The target is ketosteroid isomerase.

Target sequence: MTQRNGTCEDRREIFELLGDLSTVDKFFGEHVSDQVQWTMVGRHPLAGPYRNKRDFLDGTLEQVRARSGGLSFDLKAMYGTAEQTIVIMEGVATANDDNAYDPFYVWACRFADDKIVEVQAYVDSYVVTDLIHRVPSTREEPTALTAAQQAESRRTAVPGPLGTSTR

Starting minibinder: MSRAAEFMDERKPGELFHMYLQDENGKLEPAGSFNKEELKQLFREGGIPYEKMTNAEAVRAVASYMRAKVRARKAREAR

Every structure here is predicted, and every binding outcome is computed from those structures rather than measured.

## Round 1: Y20F

Should the binder swap Y20F be avoided? Not necessarily: predicted binding is about the same, and the starting design remains the incumbent, the best so far.

On the binder's first strand, either ring rests against target C8, R12 and M78 while the backbone hydrogen-bonds to M78. Phenylalanine also touches target E9. The tyrosine hydroxyl seems dispensable in this design.

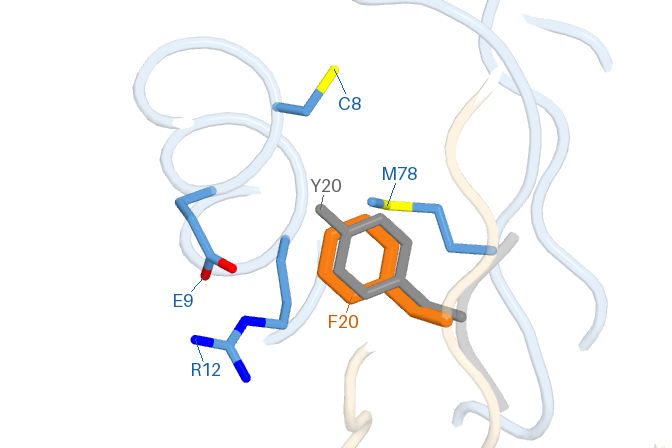
Y20F beside target C8, E9, R12 and M78, with the old side chain gray, the new one orange and target residues blue. In every panel, a dashed line is a polar contact in that particular model; only those that persist from model to model count as bonds in the text.

## Round 2: E15Y

Would E15Y be a gain or a loss for binding? A large predicted loss.

Binder E15 lies in a loop against target T81, near the like-charged target E83. Removing that repulsion sounds helpful, but the tyrosine variant cannot be placed reliably on the target, so its contacts offer no explanation.

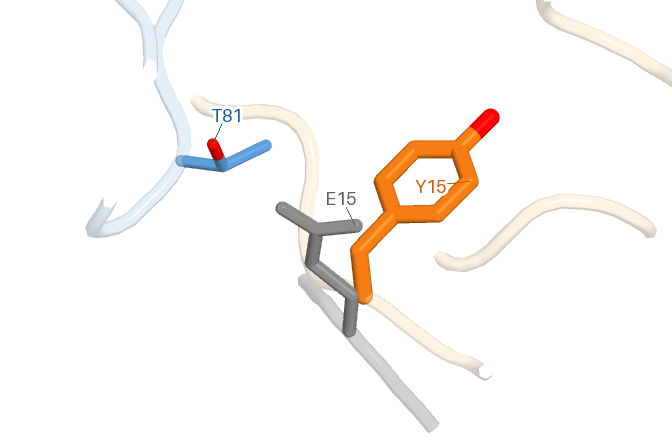
E15Y, overlaid on the earlier design's pose, beside target T81.

## Round 3: H18P

Would the H18P variant outcompete the incumbent? No, it is predicted to lose.

Binder H18 touches target C8 and forms a backbone hydrogen bond with target G80. With proline, the binding pose becomes uncertain. Proline lacks an amide hydrogen and restricts the backbone, so it probably disrupts the pairing of binder and target strands.

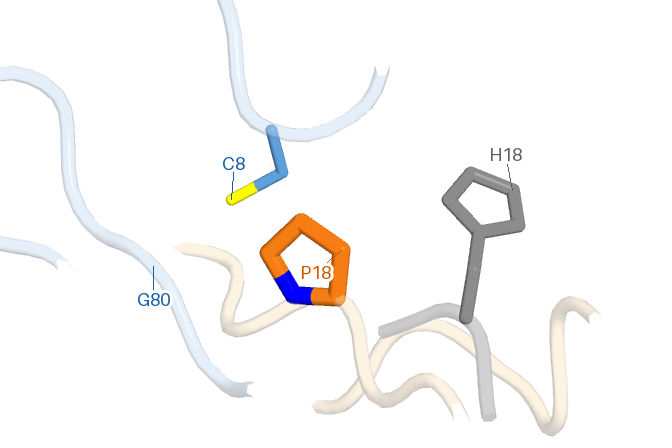
H18P with target C8 and G80.

## Round 4: V59A

Should V59A be avoided? No, it greatly boosts predicted binding, and this variant becomes the incumbent.

On the binder's third helix, V59 presses against target Y79, I86 and I88. Alanine keeps the first two contacts, while the backbones of binder residues 59 and 63 lose their hydrogen bonds to target Y79. The gain comes without new contacts; perhaps branched valine crowds this hydrophobic patch and a methyl group lets the helix settle.

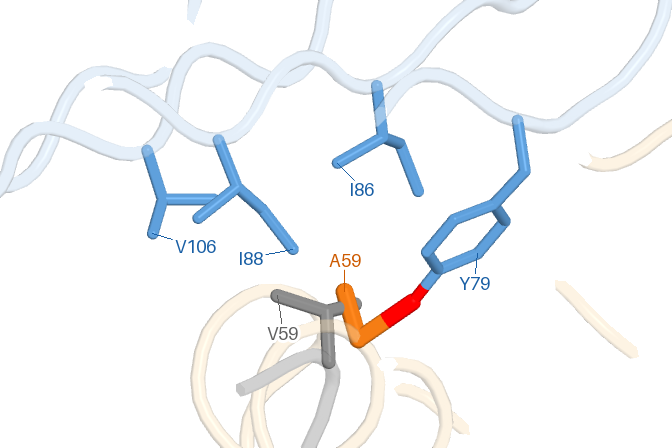
V59A among target Y79, I86, I88 and V106.

## Round 5: H18N+Y20Q

Is H18N+Y20Q a gain or a loss? The prediction is a loss.

Binder N18 keeps histidine's contacts. Binder Y20, which in the incumbent hydrogen-bonds to target E9, gives way to a glutamine that bonds to target R12 and no longer leans on target M78. Binder L28 picks up M78 but loses its backbone bond to R12. The missing ring may be the cost, though neither swap is tested alone.

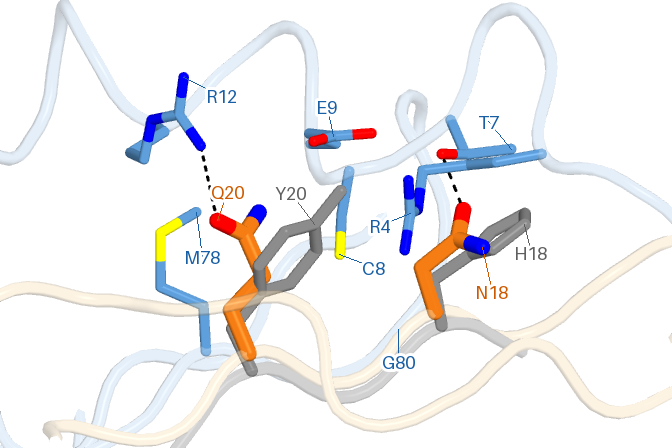
H18N+Y20Q with target residues including C8, E9, R12, M78 and G80.

## Round 6: R11Q

Would R11Q outcompete the incumbent for the target? Yes, it is predicted to, and the swap is carried forward.

Binder R11 reaches from a loop to hydrogen-bond with target Q84, whereas glutamine finds no lasting partner. The benefit may come from its neighbors shifting: binder F7 now meets target Y79 and G80, and binder K12 forms a salt bridge with target E83, although binder F17 leaves Y79.

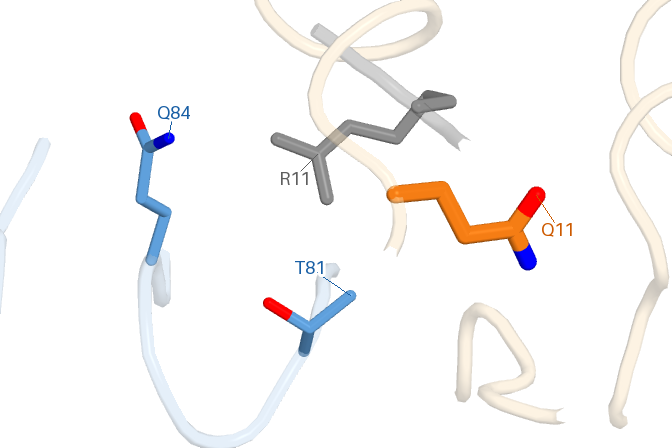
R11Q near target T81 and Q84.

## Round 7: F17V+R60I

Is F17V+R60I a pair to avoid? No, modelled binding improves, and both swaps join the incumbent.

On the binder's first strand, residue 17 shifts from target G80 and T81 to Y79 and G80. On its third helix, residue 60 moves from target F104 to V106, a natural partner for isoleucine. Among other adjustments, binder A59 gains target I88 and binder K12 loses its salt bridge. Hydrophobic fit may be better, but this round cannot divide the credit.

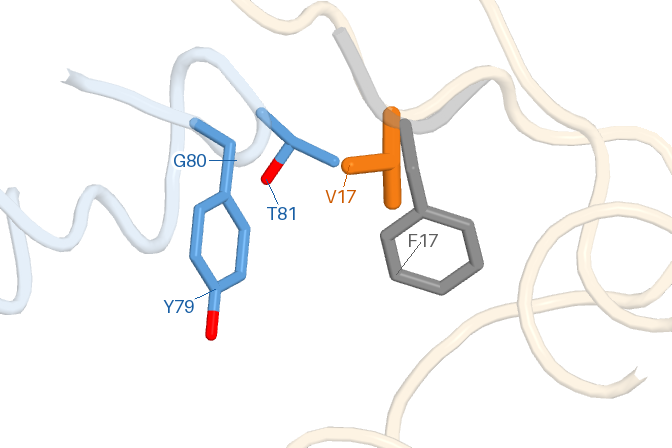
F17V beside target Y79, G80 and T81.

## Round 8: I60R

Would I60R help or hurt binding? It is expected to hurt, so I60 stays.

This restores arginine while keeping binder V17, isolating position 60. Arginine touches target F104 as well as V106, but the salt bridge between binder E10 and target R110 disappears. The nonpolar patch seems to prefer a compact hydrophobic side chain to a long, charged one.

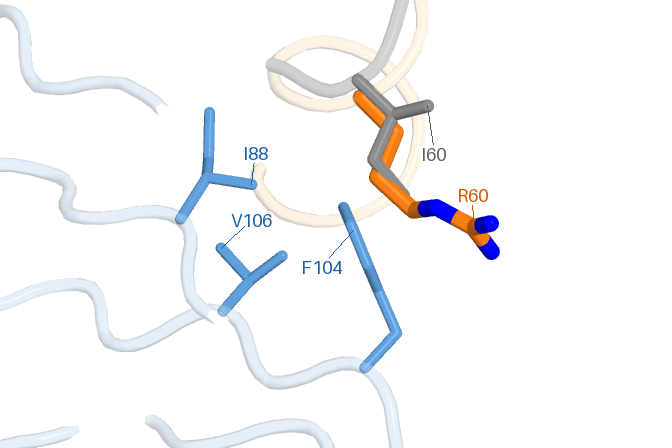
I60R with target I88, F104 and V106.

## Round 9: Q22R

Could Q22R beat the incumbent? Probably not; the two are evenly matched in prediction, and Q22 stays.

Binder Q22, on the first strand, hydrogen-bonds to target D74, K76 and the backbone of L75. Arginine keeps the bonds to the target backbone and forms salt bridges with target E16 and D74. Losses may offset these: the side-chain bond to K76 goes, as do binder Y20's bond to target E9 and binder L28's contact with target A77.

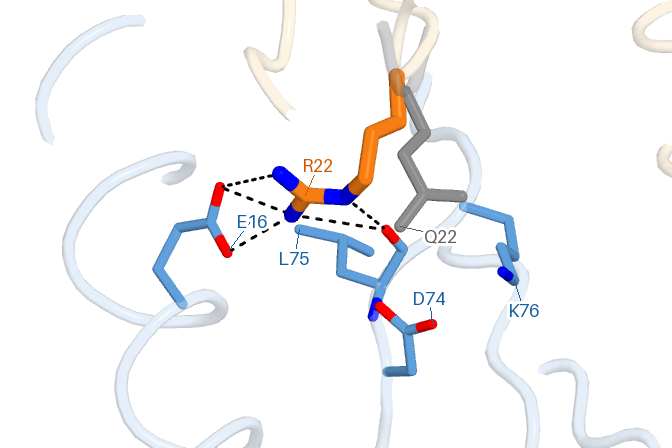
Q22R among target E16, D74, L75 and K76.

## Round 10: L21Y

Should L21Y be avoided? Yes, predicted binding drops sharply.

Either side chain at this first-strand position only grazes target K76 and A77, though binder R67 loses its hydrogen bond to the K76 backbone. That hardly explains so large a drop. The bulkier ring might disturb how the binder's own strand and helix fit together.

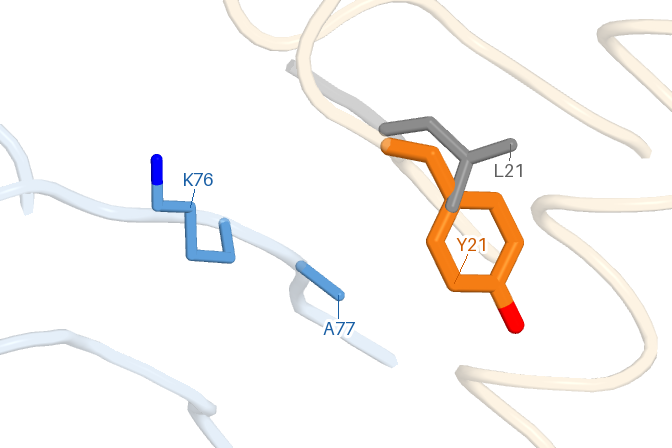
L21Y near target K76 and A77.

## Round 11: R3E+V62F

Would R3E+V62F be a gain or a loss? Neither, by the computed ranking, so the incumbent stands.

Near the binder's N-terminus, R3 has no consistent partner, while glutamate hydrogen-bonds to target Y122. On the third helix, F62 lies against target Y79 as valine does. Binder Y20 loses its bond to target E9, so small effects may cancel.

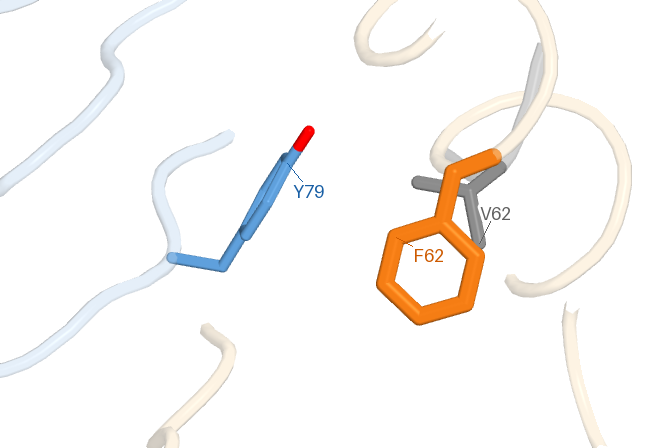
V62F, from R3E+V62F, beside target Y79.

## Round 12: S2I+Y20Q

Would S2I+Y20Q outcompete the incumbent? No, it is expected to fall behind.

Binder residue 2 still touches target Q120 but loses its backbone bond to target Y122. Binder Q20 keeps contact with target M78 and trades tyrosine's bond to target E9 for bonds to R12 and the C8 backbone. Both Y20Q variants fare worse, suggesting that polar bonds cannot replace the ring, although each carries a second swap.

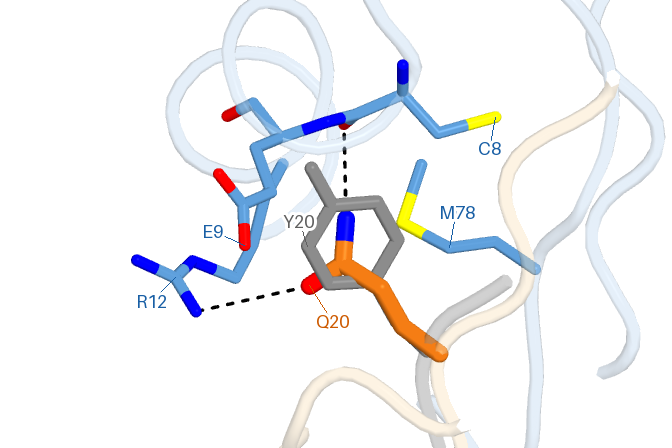
Y20Q with target C8, E9, R12 and M78.

## Round 13: Y20F+Q22Y

Is Y20F+Q22Y a pair to avoid? Yes, modelled binding falls.

Binder Y22 gains a hydrogen bond to target E16 but gives up glutamine's side-chain bonds to target D74, L75 and K76. Binder F20 loses the bond to target E9 and the contact with target R12, and binder L28 loses its backbone bond to R12. Since Y20F is neutral in round 1, suspicion falls on Q22Y, though that test uses a different background.

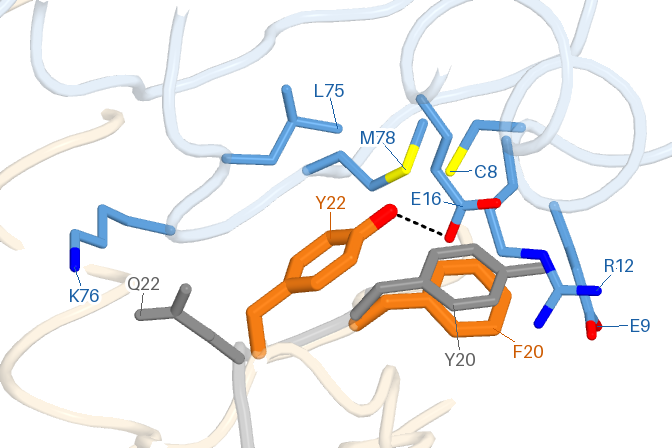
Y20F+Q22Y with target residues including E9, R12, E16, K76 and M78.

## Round 14: E6K+R67M

Does E6K+R67M bring a gain or a loss? A loss, according to the prediction.

Position 6, on the binder's first helix, makes no stable target contact with either charge. On the third helix, methionine touches target K76 but cannot donate arginine's hydrogen bond to its backbone. Binder E10 also loses its salt bridge to target R110. Either swap could be responsible.

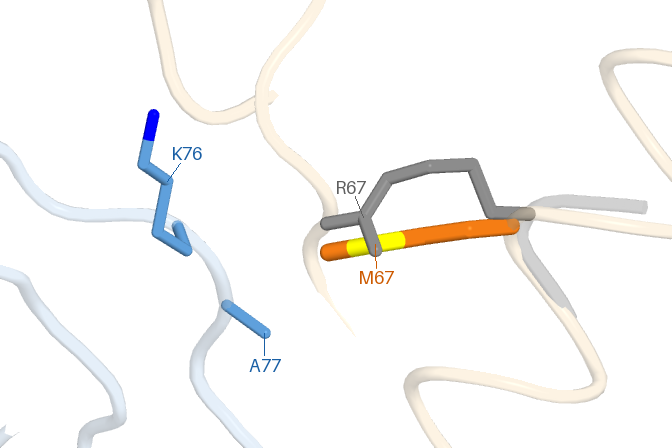
R67M beside target K76 and A77.

## Round 15: V62F

Would V62F alone outcompete the incumbent? Probably not; they are predicted to be about level, and V62 stays.

Both binder side chains rest on target Y79, with no other contacts changing. The position appears to have room for a larger hydrophobic group without rewarding it.

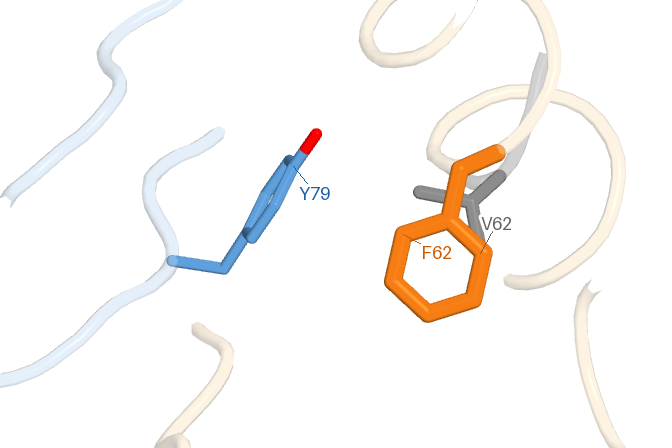
V62F against target Y79.

## Round 16: H18T+N55H

Should H18T+N55H be avoided? Yes, computed binding weakens.

Binder T18 retains the contact with target C8 and the backbone bond to target G80. On the third helix, residue 55 moves from target I86 to A108, and binder Y20 loses its bond to target E9. The larger histidine may fit poorly, but its effect is not isolated.

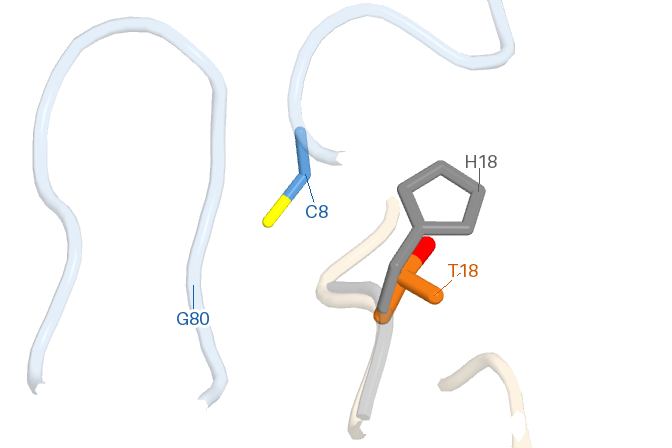
H18T with target C8 and G80.

## Round 17: Q22F

Would Q22F be a gain or a loss for binding? A predicted loss.

Phenylalanine lies against target L75 and K76 and preserves the backbone pairing, but its ring cannot make glutamine's hydrogen bonds. Binder L28 also loses its bond to target R12 and its contact with target A77. Alongside the arginine and tyrosine variants, this suggests position 22 needs a flexible hydrogen-bond donor that reaches target D74.

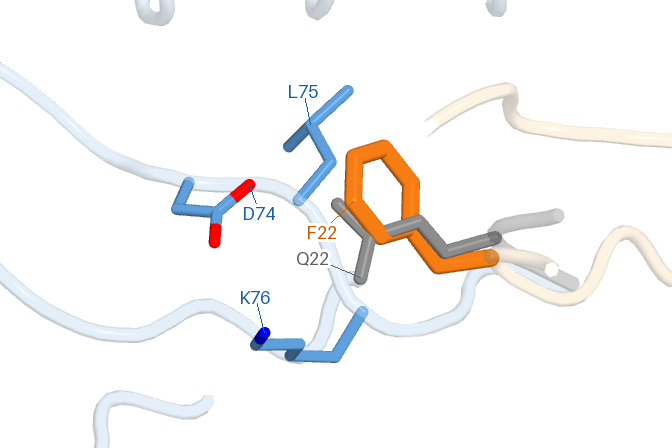
Q22F beside target D74, L75 and K76.

## What this target wants

The best design is the incumbent from round 7, which carries R11Q+F17V+V59A+R60I. Its interface is modelled with confidence, and its predicted binding is far better than the starting design's.

Final sequence: MSRAAEFMDEQKPGELVHMYLQDENGKLEPAGSFNKEELKQLFREGGIPYEKMTNAEAAIAVASYMRAKVRARKAREAR

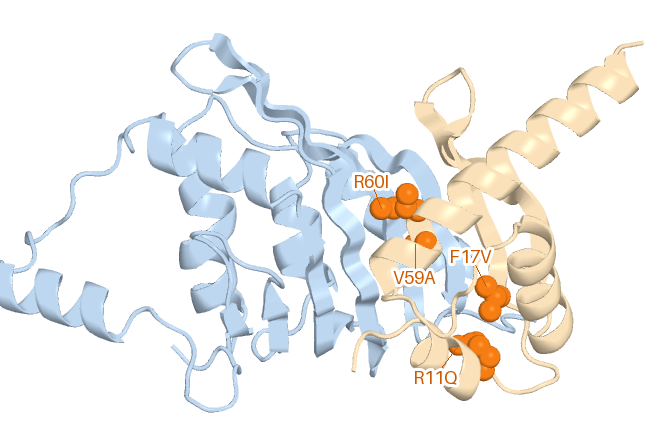
The final complex, with the target pale blue, the binder pale orange and the side chains changed from the start as orange spheres.

The predictions favor a binder strand that pairs with target G80, M78 and K76 through the backbones of binder positions 18, 20 and 22. They prefer an aromatic ring at 20, against the target helix bearing C8 and R12, and glutamine or arginine at 22, within reach of target D74.

Over the hydrophobic patch of target Y79, I86, I88 and V106, they favor a binder helix with small alanine at 59, nonpolar isoleucine at 60, and either valine or phenylalanine at 62. Glutamine outranks arginine at binder loop position 11, apparently through its neighbors. The best design also links binder E10 to target R110 and binder R67 to the target K76 backbone, and variants that lose either link rank lower.

On the binder, the predictions argue against proline at 18, tyrosine at 15 or 21, aromatic rings at 22, valine at 59 and arginine at 60.